# Antibody mutations against ferredoxin-thioredoxin reductase

Target, the catalytic chain of ferredoxin-thioredoxin reductase: MRKFSETYAKNTDTYFCADLSITAVVIEGLAKHKDELGAPLCPCRHYEDKKAEVAAAYWNCPCVPMRERKECHCMLFLTPENDFAGDKQEISAEEIRSTTNQYV

Starting antibody Fv, numbered sequentially along each chain: VH: QVQLVESGGGVVQPGRSLRLSCAASGFTIGDANMHWVRQAPGKGLEWVAVIMAGSTLTYSVDSVKGRFTISRDNSKNTLFLQMNSLRAEDTAVYYCAKLKFRKRYDDGEAVWGQGTTVTVSS VL: QSVLTQPPSVSAAPGQKVTISCSGSSSNIRIFGASWYQQLPGTAPKLLIYDSSERASGIPDRFSGSKSGTSTTLGITGLQTGDEADYYCGTLDVSLRQVVFGGGTKLTVL

The two are predicted to dock like this:
Amino acid sequence: MRKFSETYAKNTDTYFCADLSITAVVIEGLAKHKDELGAPLCPCRHYEDKKAEVAAAYWNCPCVPMRERKECHCMLFLTPENDFAGDKQEISAEEIRSTTNQYV
Amino acid sequence: QVQLVESGGGVVQPGRSLRLSCAASGFTIGDANMHWVRQAPGKGLEWVAVIMAGSTLTYSVDSVKGRFTISRDNSKNTLFLQMNSLRAEDTAVYYCAKLKFRKRYDDGEAVWGQGTTVTVSS
Amino acid sequence: QSVLTQPPSVSAAPGQKVTISCSGSSSNIRIFGASWYQQLPGTAPKLLIYDSSERASGIPDRFSGSKSGTSTTLGITGLQTGDEADYYCGTLDVSLRQVVFGGGTKLTVL
Repeated sequence: MRKFSETYAKNTDTYFCADLSITAVVIEGLAKHKDELGAPLCPCRHYEDKKAEVAAAYWNCPCVPMRERKECHCMLFLTPENDFAGDKQEISAEEIRSTTNQYV
Repeated sequence: QVQLVESGGGVVQPGRSLRLSCAASGFTIGDANMHWVRQAPGKGLEWVAVIMAGSTLTYSVDSVKGRFTISRDNSKNTLFLQMNSLRAEDTAVYYCAKLKFRKRYDDGEAVWGQGTTVTVSS
Repeated sequence: QSVLTQPPSVSAAPGQKVTISCSGSSSNIRIFGASWYQQLPGTAPKLLIYDSSERASGIPDRFSGSKSGTSTTLGITGLQTGDEADYYCGTLDVSLRQVVFGGGTKLTVL
């Protein structure tokens, strides 16, 4: 999910959060959902039935709101005008690993 | 010259609705992150909601989620706050604002309106 | 309670200096710093400082701001009786996905 997120941010002119720890947590959540559910279901929402939401595909990353309006409620892909946006479109595997180890 | 003018405040009973308006002049409201901030009598500032520049993406404080909706009409250069299921604790002066937090690029001046008063009482 | 912590009041004589602290966290002030607002009685807030240390247009240089770790400080030198007001810090919080304000500090000029 890391390389997908970097490519998608660059292709859509969006940026990662000013706090890359948010970016790291969301990327890991997408990867976990992809492994467990077979699709990168948004990790920032509550679902009554995750398998039904995967089948509906509306909230599979990049979700319909993001594809249609550049609206990412996870703060993974932010327009430059969003005050939460940082200046980076890249995050290293080291940065992801160091952040997620803090939560182990 | 940039200006924000709120209207639509009043006295209402609990459970009722109000719609606040904020007319902007001197800048295009759709190009700015637009906020509502409230202040209960004798209390401090409480942020309520924002609608992000160029989009329909919004954020709001938890106490108003599901009850308040921030929106704008770019053709009228006007920001709105639809307030449903009003409670006594929503009693406050409501300001619309263009806030300024970061030095990343020139997004113009910060602007506050004069405020409009909402009183929720039985 | 406020997400950001400010002293409830400060006071000093005309001509003196005061500082007003604003304590936050790693989800807000450490990342974004803070903005500072002056609210005179019966009026809307007025932006003094943004991005921790940048003065808003028209604000005299006796108002200053700084950031250290998870805290910011508003400094006011050469106090005048017209500076008597409430002062608020405000910033962005990534965990809440919100703007947050401090509880405010009442400045009394004796």

All structures and outcomes here are computed predictions, not measurements.

## 1. Heavy-chain S55T, light-chain R97K

Ser55 grazes target Glu71, while Arg97 hydrogen-bonds to target His73's backbone and rests against Met75. What would you expect from these mutations to the starting template?

Result: Expect stronger binding; this mutant becomes the template. Thr55 brushes target Arg69, and Lys97 keeps arginine's contacts. Neither obviously explains the gain.

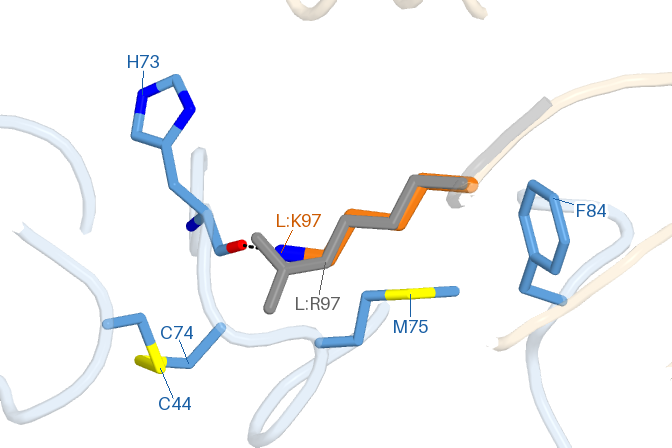
Light-chain R97K, old side chain gray and new orange, with target His73 and Met75 in blue. Only one of the repeated predictions is pictured each time, with dashes for its possible hydrogen bonds; some don't hold up in repeat predictions, and the text doesn't count them.

## 2. Heavy-chain R102L, light-chain I31H

Arg102 hydrogen-bonds to the target backbone at Asp83 and Ala85; Ile31 lies against target Ala18 and Asp19. Do these mutations compromise recognition?

Result: Yes, predicted recognition suffers severely, and the template stays. The mutant cannot be placed reliably. Leucine's side chain cannot donate arginine's hydrogen bonds, a plausible cost, though histidine may contribute.

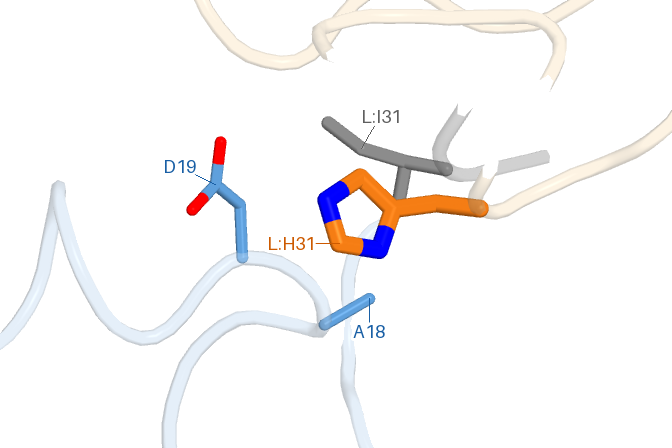
Light-chain I31H with target Ala18 and Asp19.

## 3. Heavy-chain R104Y, light-chain K97Y

Arg104 bonds to target Pro80's backbone and touches Ala85; Lys97 bonds to target His73's backbone and touches Met75. Would two tyrosines hurt binding?

Result: Yes, they are predicted to hurt greatly and are dropped. The binding geometry is uncertain, but rigid rings may reach backbone carbonyls less easily than flexible, positive side chains do.

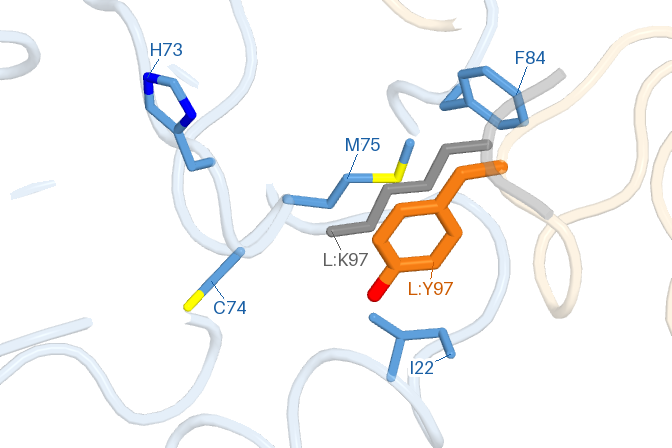
Light-chain K97Y with target Ile22, His73 and Met75.

## 4. Heavy-chain N33D and T56G

Asn33 hydrogen-bonds to target Asp83 and Glu81's backbone, and Thr56 to target Glu71. How would you characterise this mutant's binding?

Result: Predicted binding is greatly impaired, so the template stands. Asp33 trades its hydrogen bonds for likely repulsion from target Asp83. Gly56 has no steady contact, and heavy-chain Leu57 and Tyr59 also lose interactions.

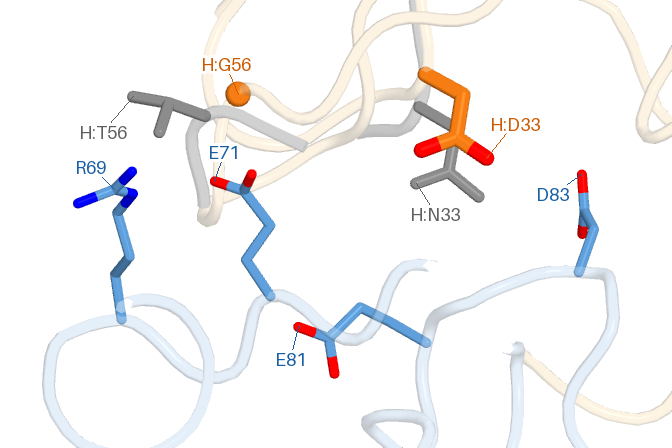
Heavy-chain N33D and T56G with target Glu71, Glu81 and Asp83.

## 5. Heavy-chain N33G and Y59M, light-chain D93T

Asn33 bonds to target Glu81 and Asp83. Tyr59 bonds to target Asn82 and leans on Phe84, which the binder's Asp93 grazes. How does this mutant compare with the template?

Result: It is predicted to underperform and is discarded. Gly33 and Met59 make no stable contacts, while Thr93 still grazes target Phe84. Losing the amide and phenol groups probably removes useful hydrogen bonding.

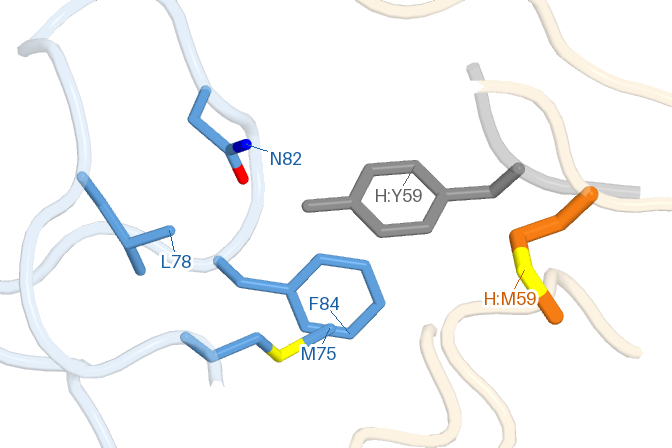
Heavy-chain Y59M with target Met75, Asn82 and Phe84.

## 6. Heavy-chain L57H, light-chain F32W

Leu57 contacts target Glu71 and His73, bonding to Glu71 through its own backbone. Phe32 meets target Ala18 and Phe84. What would you expect here?

Result: Expect weaker binding; the template remains. His57 keeps only its packing against target Glu71. Trp32 additionally reaches target Cys17, but light-chain Ile31 and heavy-chain Thr56 and Tyr59 lose contacts, suggesting that the new rings disturb the surrounding fit.

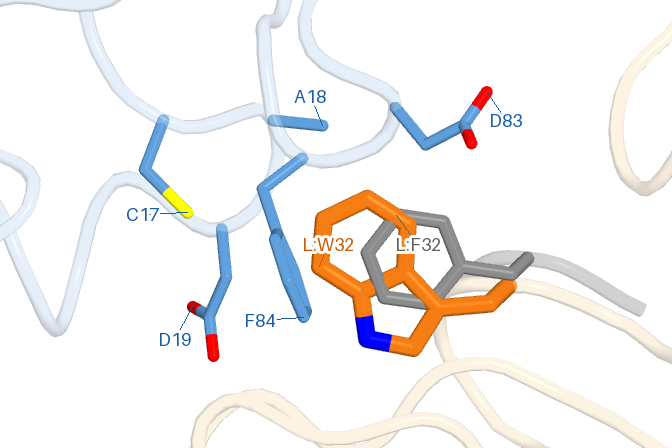
Light-chain F32W with target Cys17, Ala18 and Phe84.

## 7. Light-chain I31Y and K97F

Ile31 touches target Ala18 and Asp19; Lys97 engages target His73's backbone and Met75. Does this pair compromise recognition?

Result: Yes, predicted recognition falls sharply, and neither is kept. Tyr31 adds a hydrogen bond to target Asp19. Phe97 nestles against target Ile22, Met75 and Phe84 but loses the His73 bond, and heavy-chain Asn33 loses its bond to target Glu81. Extra hydrophobic contact apparently cannot replace these polar links.

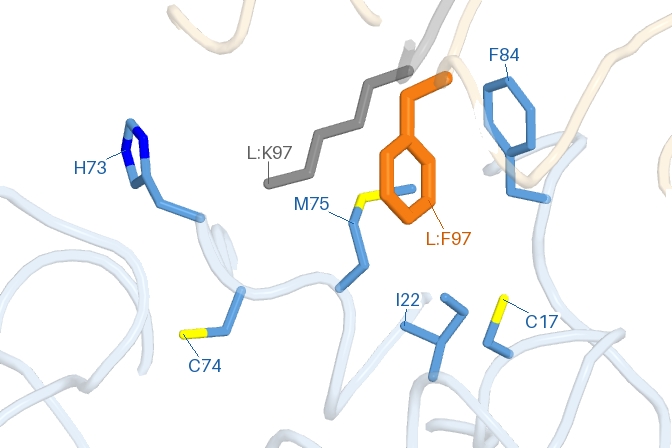
Light-chain K97F with target Ile22, His73, Met75 and Phe84.

## 8. Heavy-chain M52F, light-chain I31T

Met52 sits against target Asn82, and Ile31 against target Ala18 and Asp19. Would these mutations hurt binding?

Result: No, little effect is predicted, and the template is unchanged. Phe52 also reaches target Phe84, while Thr31 preserves isoleucine's contacts. Hydrogen bonds gained and lost elsewhere may roughly cancel.

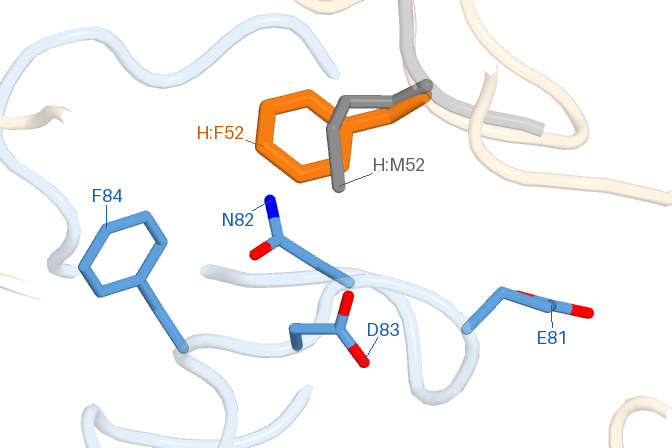
Heavy-chain M52F with target Asn82 and Phe84.

## 9. Heavy-chain G54K and Y105R, light-chain I31T

Gly54 has no steady partner, Tyr105 touches target Glu81 and bonds to its backbone, and Ile31 meets target Ala18 and Asp19. How would you characterise the outcome?

Result: Predicted binding improves, making this the template. Lys54 forms a salt bridge with target Glu81, Arg105 only brushes that residue, and Thr31 keeps the existing contacts. Charge pairing with this acidic loop is a likely benefit, although no mutation is tested alone.

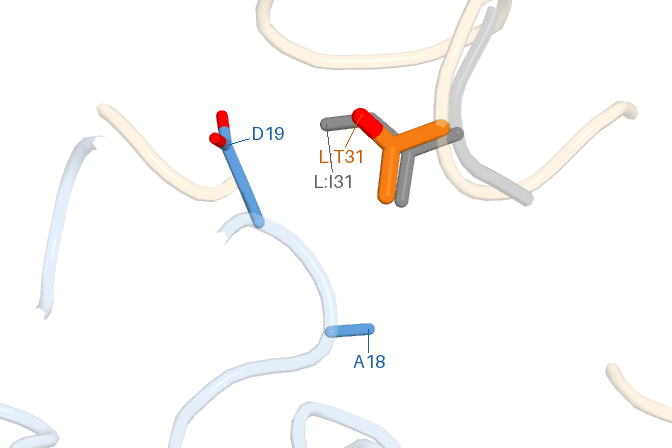
Light-chain I31T with target Ala18 and Asp19.

## 10. Heavy-chain N33D and T56S, light-chain K97R

Asn33 bonds to target Glu81 and Asp83, Thr56 bonds to target Glu71, and Lys97 engages target His73 and Met75. How does this mutant fare against the template?

Result: It is predicted to do worse and is set aside. Ser56 retains only its backbone bond, and Arg97 matches lysine's contacts. Asp33 again faces target Asp83, a probable repulsion, even though heavy-chain Arg105 gains a salt bridge there.

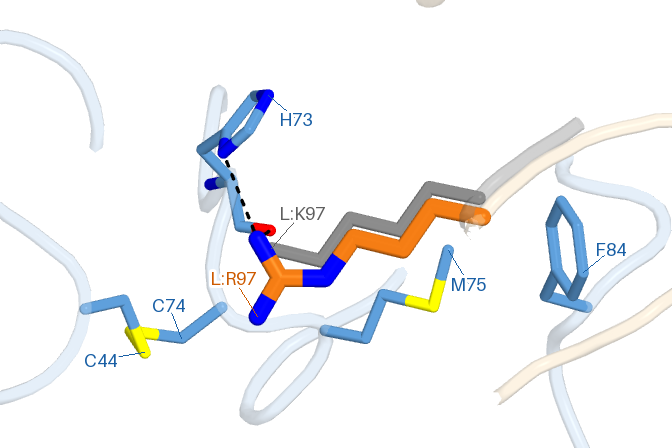
Light-chain K97R with target His73 and Met75.

## 11. Heavy-chain T55G and L57D, light-chain A34P

Thr55 skims target Arg69, Glu71 and Thr79; Leu57 contacts target Glu71 and His73; Ala34 has no steady partner. What would you expect?

Result: Expect weaker binding, leaving the template in place. Asp57 bonds to target Asn82 instead, while Gly55 and Pro34 make no lasting contact. Lost leucine packing and the loss of heavy-chain Lys54's salt bridge may explain the decline.

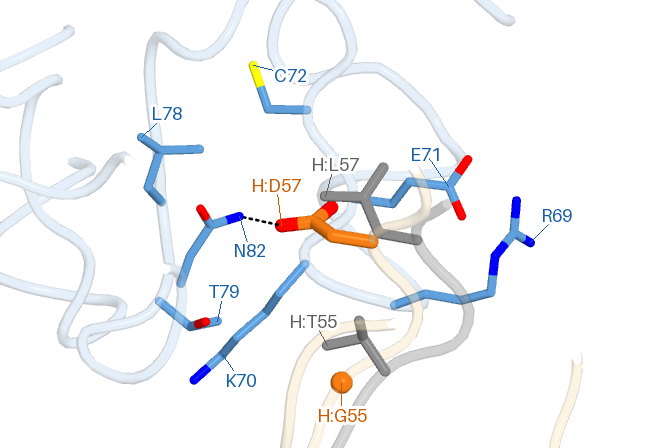
Heavy-chain L57D and T55G with target Arg69, Glu71 and Asn82.

## 12. Heavy-chain R104L, light-chain T31I and L92F

Arg104 bonds to target Pro80's backbone, Thr31 touches target Ala18 and Asp19, and Leu92 touches target Asp83 and Phe84. Do these mutations compromise recognition?

Result: Yes, predicted recognition is far poorer, so the template stays. Ile31 and Phe92 keep the same partners, but Leu104 disengages. The missing arginine bond is a likely cause, though phenylalanine's bulk could matter too.

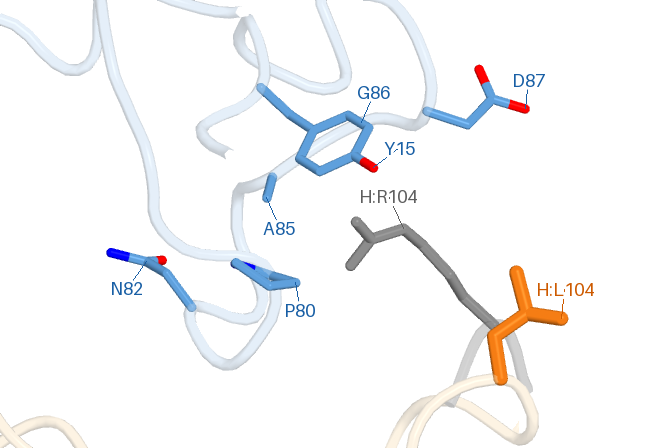
Heavy-chain R104L with target Pro80 and Ala85.

## 13. Heavy-chain T56H, light-chain Q98F

Thr56 bonds to target Glu71 through both backbone and side chain; Gln98 grazes target Phe84. Would these rings hurt binding?

Result: Yes, they are predicted to hurt and are not retained. His56 keeps only the backbone bond, and Phe98 settles against target Phe84. Heavy-chain Lys54, Leu57 and Tyr59 lose contacts, perhaps shifting to accommodate the bulk.

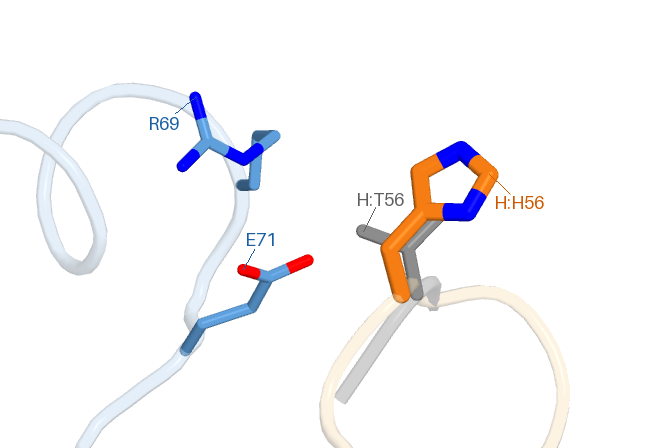
Heavy-chain T56H with target Arg69 and Glu71.

## 14. Heavy-chain N33K and R102M

Asn33 bonds to target Glu81 and Asp83, and Arg102 to the target backbone at Asp83 and Ala85. How would you characterise the effect?

Result: Predicted binding is impaired, and the template holds. Lys33 keeps the bond to target Glu81 and forms a salt bridge with Asp83, which the binder's Met102 simply rests against. Losing Arg102's bonds and heavy-chain Lys54's salt bridge probably outweighs the gain.

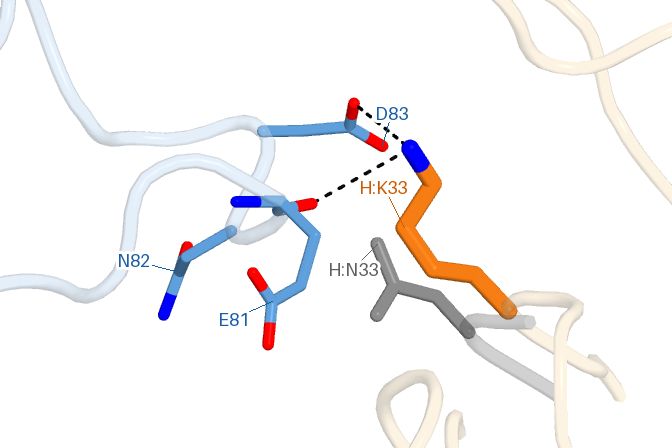
Heavy-chain N33K with target Glu81 and Asp83.

## 15. Heavy-chain T56D, light-chain V94A

Thr56 hydrogen-bonds to target Glu71, while Val94 contacts target Asp19, Ile22 and Phe84. How does this mutant compare with the template?

Result: It is predicted to outperform the template and replaces it. Asp56 keeps the backbone bond but brings like charge near target Glu71, and Ala94 touches only target Ile22. Heavy-chain Thr55 and Tyr59 gain packing against target Glu71 and His73 respectively, but other contacts vanish, leaving no clear explanation.

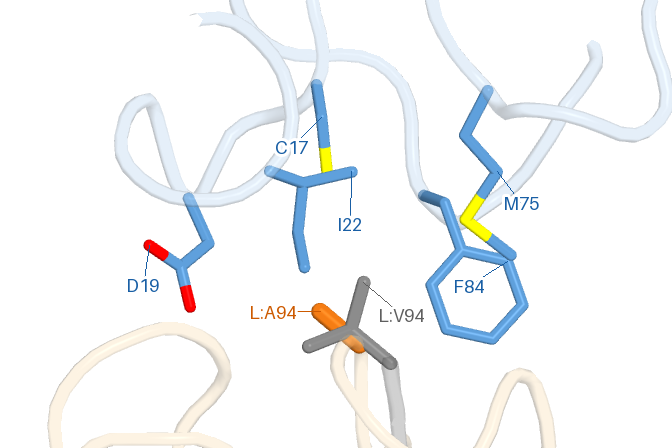
Light-chain V94A with target Asp19, Ile22 and Phe84.

## 16. Heavy-chain K54G, light-chain A94V and K97R

Lys54 pairs with target Glu81, Ala94 touches target Ile22, and Lys97 engages target His73 and Met75. What would you expect from restoring the starting residues?

Result: Expect weaker binding; the template is retained. Val94 regains broader packing and Arg97 keeps the same partners, but Gly54 loses the salt bridge, plausibly the main cost.

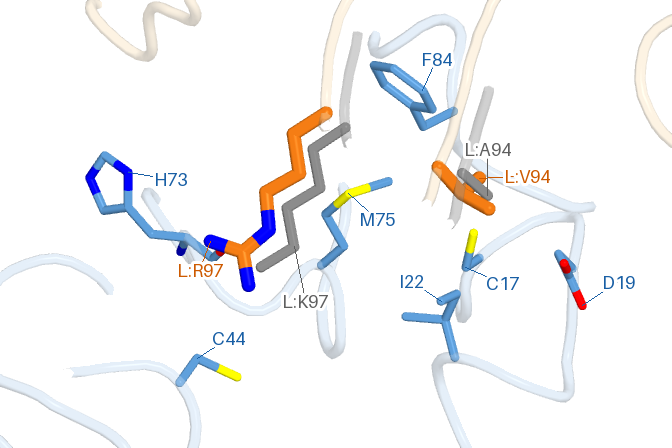
Light-chain A94V and K97R with target Ile22, His73, Met75 and Phe84.

## What this target wants from a binder

Mutant 15 is the best overall, predicted to bind far better than the start. It carries heavy-chain G54K, S55T, T56D and Y105R, and light-chain I31T, V94A and R97K.

Final sequence: VH: QVQLVESGGGVVQPGRSLRLSCAASGFTIGDANMHWVRQAPGKGLEWVAVIMAKTDLTYSVDSVKGRFTISRDNSKNTLFLQMNSLRAEDTAVYYCAKLKFRKRRDDGEAVWGQGTTVTVSS VL: QSVLTQPPSVSAAPGQKVTISCSGSSSNIRTFGASWYQQLPGTAPKLLIYDSSERASGIPDRFSGSKSGTSTTLGITGLQTGDEADYYCGTLDASLKQVVFGGGTKLTVL

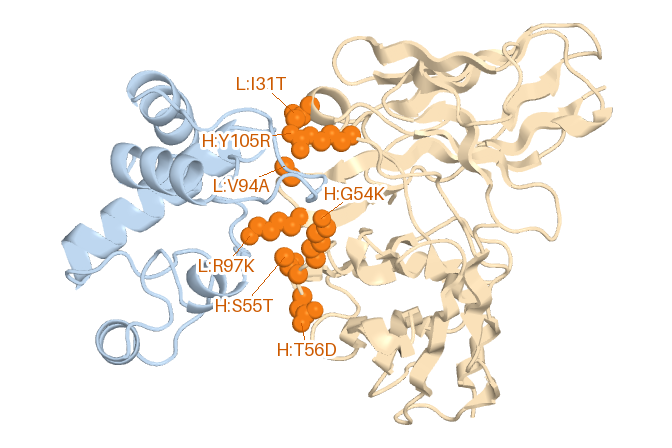
The final complex, target pale blue and binder pale orange, with side chains that differ from the start as orange spheres.

Because the mutations come in groups, individual preferences are inferences. Along the target's acidic Pro80–Ala85 loop, the predictions favor hydrogen-bond donors and positive charge: heavy-chain Asn33, Lys54, Arg102 and Arg104. Around target His73 and Met75, they favor flexible, positive light-chain Lys97, with packing from heavy-chain Leu57 and Tyr59. Light-chain Phe32 and Leu92 supply hydrophobic contact with target Phe84, while small side chains suffice at light-chain positions 31 and 94.

The predictions disfavor aspartate at heavy-chain 33 or 57, although it is accepted at 56. They also disfavor hydrophobic replacements for heavy-chain Arg102 or Arg104, aromatic rings at light-chain 97, and added bulk that gains packing at the expense of existing polar contacts.